# Interface edits in a minibinder designed against a Cu(I)-responsive transcriptional regulator

The target is a Cu(I)-responsive transcriptional regulator from Pseudomonadota.

Target sequence: MNIGEASKTSKVSAKMIRYYEQIGLIPAAQRNSSGYRAYSRIDVHRLHFIRRARNLGFSVAETKDLLGLWHDQSRQSSDVKHVAQEHLAELDRRIESMRQMADTLKALIRCCAGDDRPNCPILHTLEQPDDKEQEPAARTGAVLRRRRAGTPDEPASAC

Starting binder sequence: QHLSYYYLNIVKNGVEAAKKGDKEAMKKLFEFIKENTGDEKGAEIFVNILKLLKSDEEEDIIEMAKILQEEIEAAKQ

Predicted structure:
């Protein structure tokens, strides 16, 4: 099939198909009798694989490693498992970081009365320098804020 | 890695500069990419960003921005 058909079938644009070929992520396309690029069913399957891996957040380098393992008929399930486990651990770290950011914002929103106070805690938090280490955040999502809401003996907020 | 808006804006601004024929902005972009990824990889990425001039596909801009971010971050390690 031609590059346009391969593009539609794989949902990878023709420009990205050419780029993936240029960087060696897929092999150079074979030429038909008219000299145009011809893509096999296997080529389209590689493009599907690449698109899915990239959408799952695998880097180009990781995707190339996975393609190598997938194409090798003697491949080891343990090798694929190791690549996937490393990626899952990175995704888990990112999810935890995002959850911590969400919990911090929830606490700041609860503390921001929405009145004319001169110091907005949301702006104060945003103007501080970033943490140079991206700690997985210690597990603490909400720094106690959930437990304080509605507790009879505790202040409604510890702002 | 998570796609940074910083890299997404770099690629979007590069495509816009090329559409306008802004040679100084394109030269600055090329030097930035080269300094952070090396001459060969930098030229490869820059040429492929320029190819986006003919594309309306936001997915391609996003993918090129992801590639740029991955190459720069790998070069720092």

All structures and effects on binding described here are inferred by computation, and none has been measured.

## 1. Q1W, H2Y, E44I and K54F

In the starting binder, loop residues Gln1 and His2 meet target Arg94, the former through a backbone hydrogen bond. Glu44 in helix 3 rests against target Tyr19 and Ile23, and loop residue Lys54 grazes target Lys15. The variant scores far below the starting design and is discarded. It has no reliable placement on the target, and the loss cannot be assigned to any one of the more hydrophobic side chains.

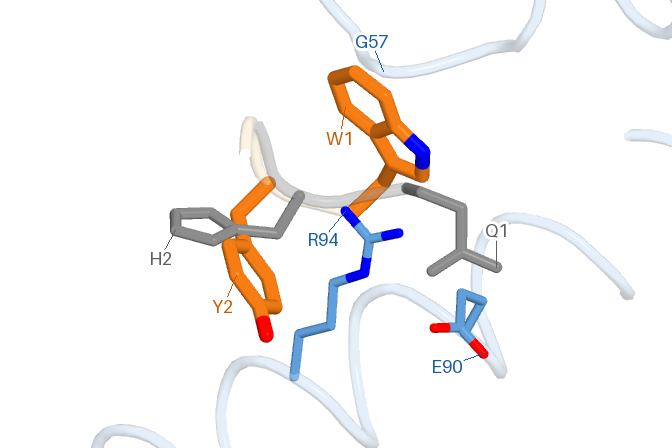
Q1W and H2Y overlaid on the earlier pose, with old side chains in gray, new ones in orange, and target Gly57, Glu90 and Arg94 in blue. The close-ups each come from a single predicted structure, whose polar contacts are dashed; only those that persist from model to model count as bonds in the text.

## 2. K66L

Binder Lys66, in helix 4, makes only marginal contact with target Arg54. Replacing it with leucine is strongly disfavored by the calculation, and lysine stays. The model finds no dependable binding geometry. So faint an original contact does not explain the size of the effect.

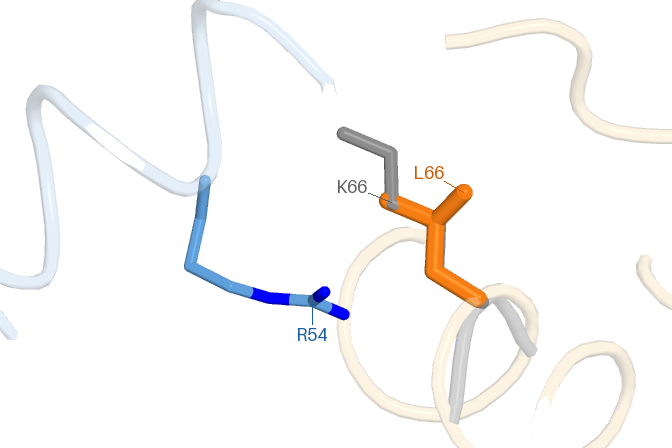
K66L superimposed on the earlier pose, beside target Arg54.

## 3. E59K

This edit reverses the charge of binder Glu59, a helix 4 residue that forms a salt bridge with target Arg51. The result is a large predicted loss, so the starting design is kept. Although the variant's position is uncertain, a plausible cause is that lysine turns an attraction to the arginine into a repulsion.

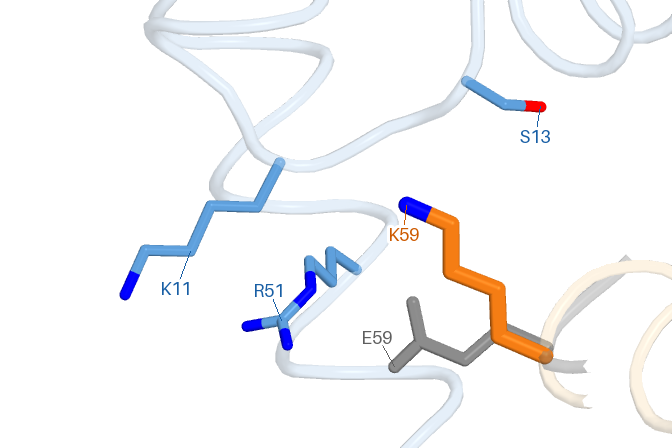
E59K laid onto the earlier pose, with target Lys11, Ser13 and Arg51.

## 4. Q1E, H2Y, S55Y and E63M

Binder Gln1 and His2 contact target Arg94, and loop residue Ser55 lies against target Lys15. Glu63 in helix 4 touches target Met16, hydrogen-bonds to Tyr20 and pairs with Arg54. The variant underperforms in silico and is dropped. No well-defined complex emerges. Methionine cannot reproduce the polar interactions of Glu63, which may contribute, but that edit is not separated from the others.

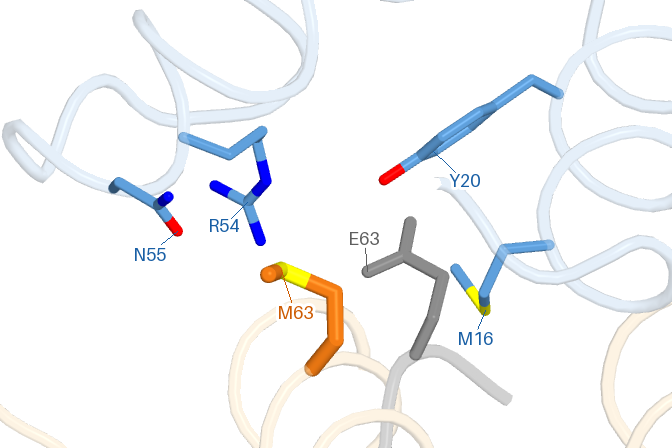
E63M with target Met16, Tyr20, Arg54 and Asn55.

## 5. N36E, E44K, K54E and D60L

Binder Asn36 in helix 2 has no persistent target contact, whereas Glu44 lies against target Tyr19 and Ile23. Binder Lys54 brushes target Lys15, and Asp60 in helix 4 hydrogen-bonds to target Ser13. By the model, this variant is far less likely to bind than the starting design, and it is set aside. Its placement is unresolved. Leucine would forfeit the side-chain hydrogen bonding of Asp60, though the other charge changes could matter as much.

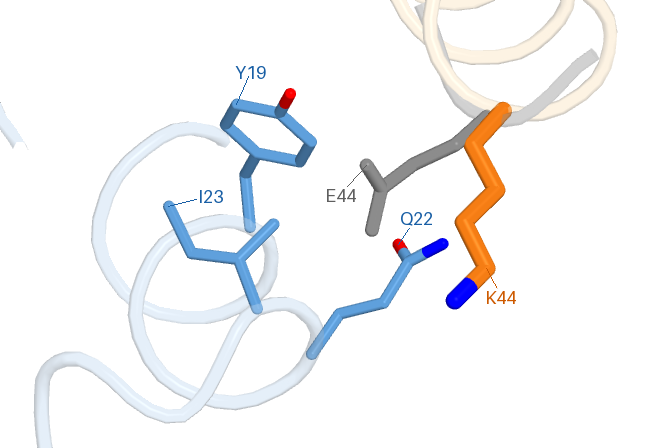
E44K overlaid on the earlier pose, near target Tyr19, Gln22 and Ile23.

## 6. E44H

Here binder Glu44, which leans on target Tyr19 and Ile23, is changed alone. The histidine variant scores below the starting design, which remains the best design so far. The new contacts cannot be read with confidence. Every replacement of Glu44 removes a negative charge, suggesting that the acid helps in this arrangement, although only this variant isolates the position.

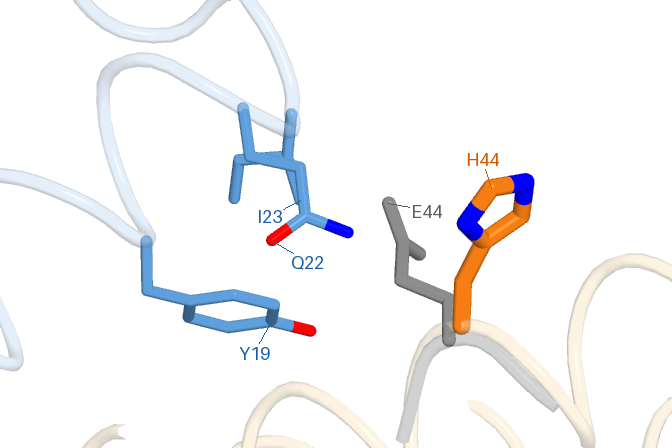
E44H superimposed on the earlier pose, with target Tyr19, Gln22 and Ile23.

## 7. L52D

Binder Leu52, in helix 3, has no consistent contact with the target. Changing it to aspartate gives a large predicted gain, and the variant becomes the best design so far.

Asp52 forms a salt bridge with target Arg18, rests against Lys15 and makes a backbone hydrogen bond to that lysine. The binder also shifts: its Ile45 now meets target Tyr19 and Gln22, and its Ile49 meets Tyr19. Binder Glu44 and Asn48 leave Tyr19, while Ser55 leaves target Lys15. The gain may reflect both the new charge pair and a more hydrophobic covering for the tyrosine ring.

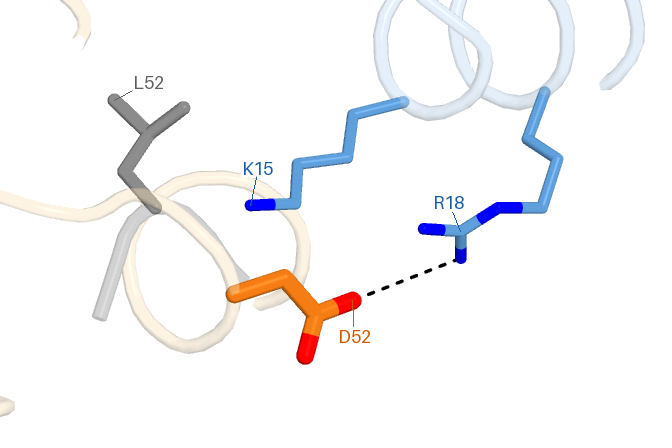
L52D with target Lys15 and Arg18.

## 8. K28E, I49H, D52L and K54D

Binder Lys28 in helix 2 makes no lasting target contact, Ile49 in helix 3 lies on target Tyr19, and Lys54 skims target Lys15. Binder Asp52, which engages target Lys15 and Arg18, reverts to leucine. The combination is favored by the calculation over variant 7, and all four edits are carried forward.

His49 lies against both target Lys15 and Tyr19. Leu52 retains the backbone hydrogen bond to Lys15, Asp54 remains peripheral, and Glu28 has no stable target partner. The salt bridge to Arg18 is therefore dispensable in this setting. The broader contact of histidine may help, as may a more negative binder facing a basic surface, but no edit can be credited individually.

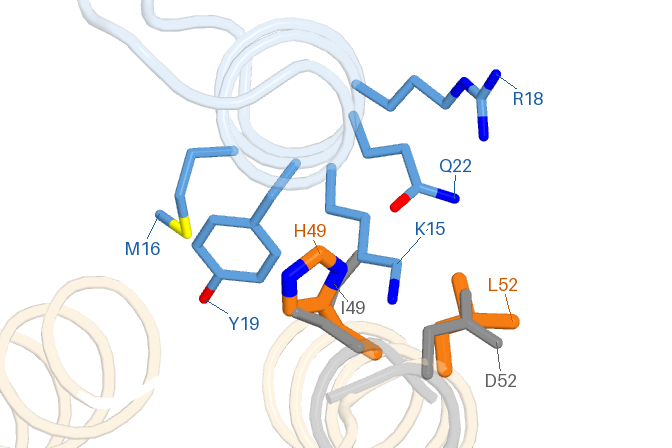
I49H and D52L with target Lys15, Met16, Arg18, Tyr19 and Gln22.

## 9. E57L

In the best design so far, loop residue Glu57 lies along target Lys15 and forms a salt bridge with it. The leucine variant scores far below that design and is not retained. The binder adopts a different pose, in which Leu57 only grazes target Leu56 and Met98. The charge pair with Lys15 probably helps to hold the earlier orientation.

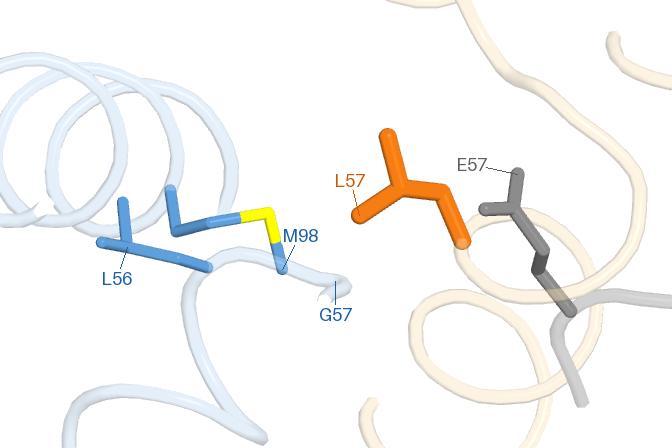
E57L with the old binder laid onto the new pose, near target Leu56, Gly57 and Met98.

## 10. F46K

Binder Phe46, in helix 3, is in slight contact with target Tyr19. With lysine in its place, the design scores about the same, and Phe46 is kept. Lys46 settles against Tyr19, perhaps through the hydrocarbon portion of its side chain, but the closer contact brings no clear predicted advantage.

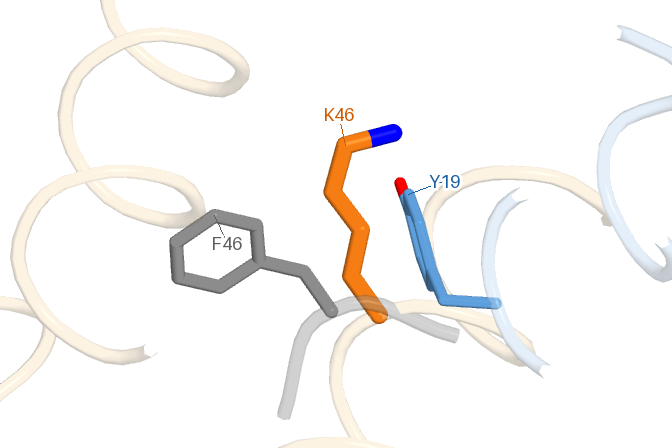
F46K beside target Tyr19.

## 11. K41E, H49R, D54K and E57D

Binder Lys41 in helix 3 has no regular target partner, while His49 contacts target Lys15 and Tyr19. In the binder loop, Asp54 brushes Lys15 and Glu57 forms a salt bridge with it. Together the edits produce a large predicted loss, and none is adopted. The model cannot settle on a bound arrangement. New positive charges at binder positions 49 and 54 might repel Lys15, but their effects are not isolated.

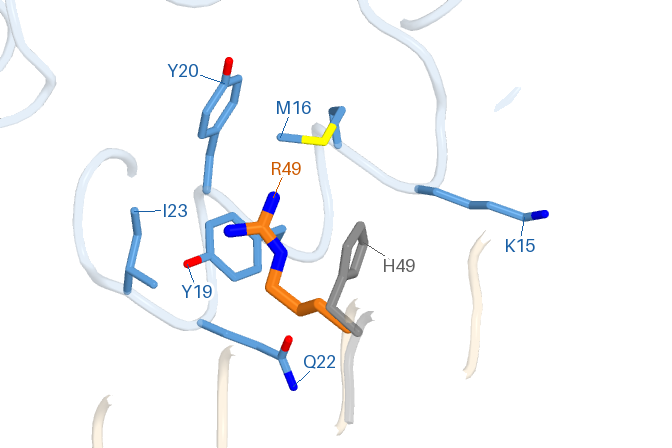
H49R overlaid on the earlier pose, with target Lys15, Met16, Tyr19, Tyr20, Gln22 and Ile23.

## 12. L53V

This edit shortens binder Leu53, a loop residue resting on target Lys15. The calculation shows no clear preference, so the best design so far stands. Valine scarcely reaches the lysine, while neighboring binder Asp54 gains a salt bridge to it. The two changes may offset each other.

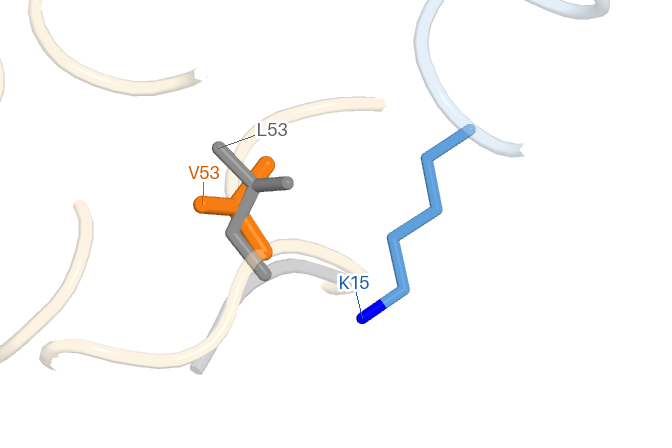
L53V beside target Lys15.

## 13. H49Q

Binder His49, which lies against target Lys15 and Tyr19, becomes glutamine. Predicted binding is essentially unchanged, and histidine is retained. Gln49 preserves the contact with Tyr19 and hydrogen-bonds to the backbone of Lys15. An aromatic ring thus appears unnecessary here when a polar side chain of similar size takes its place.

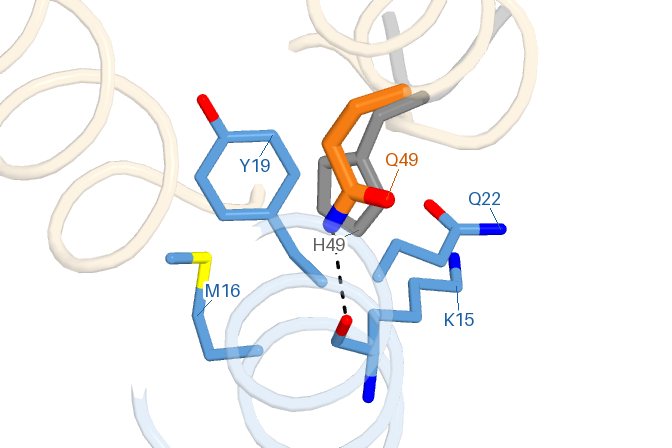
H49Q with target Lys15, Met16, Tyr19 and Gln22.

## 14. F46D, D54S, E63D and E70H

Binder Phe46 and Asp54 lightly touch target Tyr19 and Lys15, respectively, and Glu63 engages target Met16, Tyr20 and Arg54. Glu70 in helix 4 also pairs with target Arg54, contacts Ser59 and hydrogen-bonds to the backbone of Val60. The variant greatly underperforms in silico and is discarded. It yields no trustworthy binding geometry. Shortening one acidic partner of Arg54 while replacing the other could disrupt this polar network, although the edits at positions 46 and 54 may share responsibility.

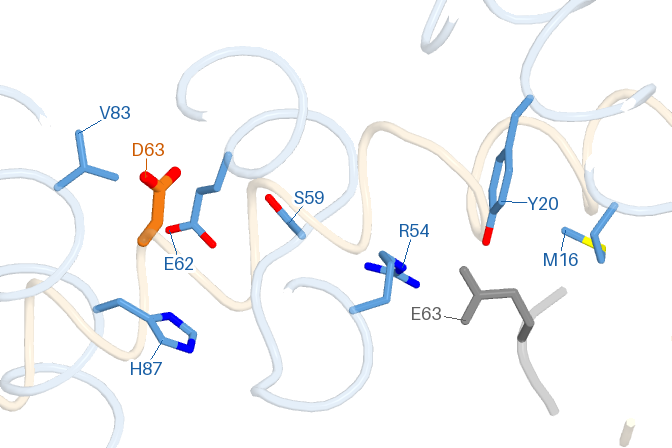
E63D superimposed on the earlier pose, with target residues including Met16, Tyr20, Arg54 and Ser59.

## 15. H49W

Tryptophan replaces binder His49, enlarging the ring that meets target Lys15 and Tyr19. By the model, the variant is less likely to bind, and His49 stays. Trp49 keeps both partners and also reaches target Arg18, so the contacts alone do not account for the loss. Since glutamine is tolerated, the indole may simply be too bulky to fit as well.

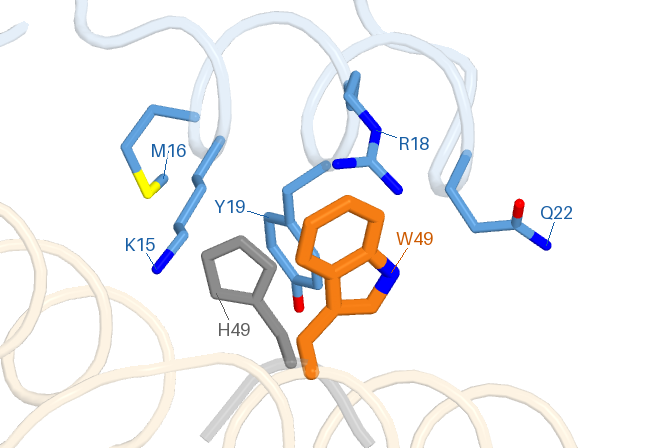
H49W with target Lys15, Met16, Arg18, Tyr19 and Gln22.

## 16. F46I

Binder Phe46, at the edge of target Tyr19, is exchanged for the β-branched isoleucine. This edit is disfavored by the calculation and is not kept. Ile46 has no sustained target contact, and its neighbors rearrange. Binder Ile45 loses target Tyr19 and Gln22, which Leu52 picks up, while His49 gives up its contact with target Lys15 and gains a hydrogen bond to Tyr19. Because lysine is tolerated at position 46, side-chain shape or reach seems a likelier cause than the missing aromatic ring.

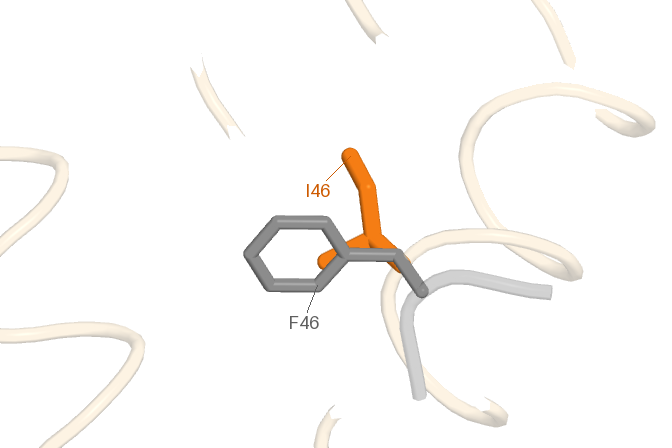
F46I with the old binder laid onto the new pose and no target residue near enough to be drawn.

## 17. I67W

Binder Ile67, in helix 4, sits against target Tyr19 and Val60. Substituting tryptophan brings a large predicted loss, and isoleucine is retained. Trp67 touches the same residues and extends to target Ile23, and binder Asp54 gains a salt bridge with target Lys15. These added contacts do not explain the outcome. One possibility is that the large ring strains the fit of helix 4 at a site suited to a compact side chain.

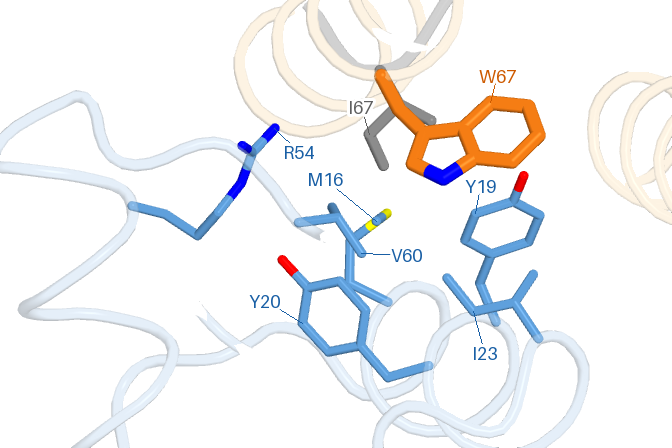
I67W with target Met16, Tyr19, Tyr20, Ile23, Arg54 and Val60.

## 18. E57D

Binder Glu57, which lies against target Lys15 and pairs with its charge, is shortened by one methylene group. The variant scores about level with the best design so far, which is kept. Asp57 maintains both the close contact and the salt bridge. Taken with E57L, this suggests that charge matters more than length here, and that E57D alone is unlikely to explain the loss in variant 11.

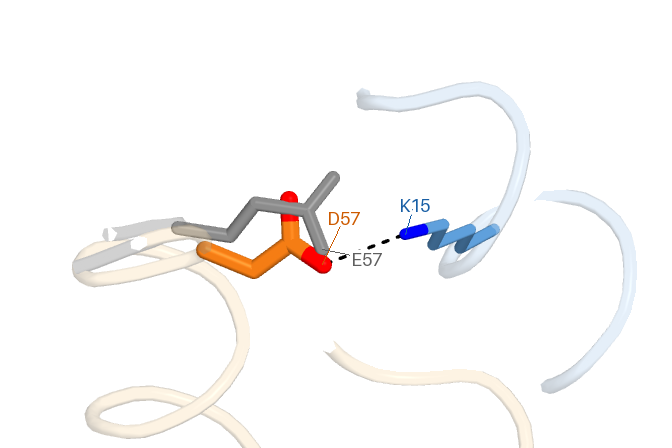
E57D beside target Lys15.

## Final design and predicted preferences of the target

The best design overall is variant 8, which scores far above the start and has a confidently predicted interface. Its net edits are K28E, I49H and K54D, since the L52D edit made along the way is reversed.

Final binder sequence: QHLSYYYLNIVKNGVEAAKKGDKEAMKELFEFIKENTGDEKGAEIFVNHLKLLDSDEEEDIIEMAKILQEEIEAAKQ

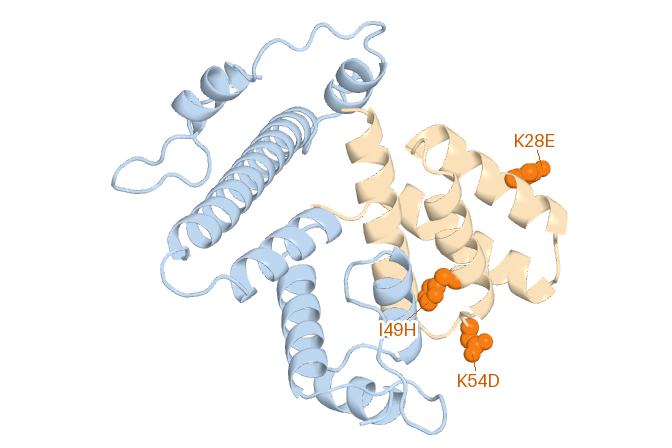
The whole final complex, with the target in pale blue, the binder in pale orange and the side chains that differ from the start as orange spheres.

The predictions favor a binder that covers target Met16 and Tyr19 with moderately sized side chains and offers acids to the surrounding basic and polar residues. On binder helix 4, Met64 covers target Met16 and Tyr19, and Ile67 spans target Tyr19 and Val60. Binder Glu63 and Glu70 pair with target Arg54 and hydrogen-bond to Tyr20 and the Val60 backbone, respectively, while binder Asp60 bonds to target Ser13. Support for these acids comes from the modelled contacts and combined edits only.

On binder helix 3, Ile45 supplies a hydrophobic contact to target Tyr19 and Gln22, and position 49 suits a medium-sized polar residue, either histidine or glutamine. Target Lys15 is held by the backbone hydrogen bond with binder Leu52, by Leu53, where valine is tolerated, and by an acid at position 57, where glutamate and aspartate serve about equally.

The calculation disfavors tryptophan at binder positions 49 and 67, even though it adds contacts, and isoleucine at position 46. In the starting design, it also disfavors E44H and, strongly, K66L and E59K. Overall, the predictions favor preserving the acids that meet target Lys15 and Arg54 and avoiding extra bulk over target Tyr19.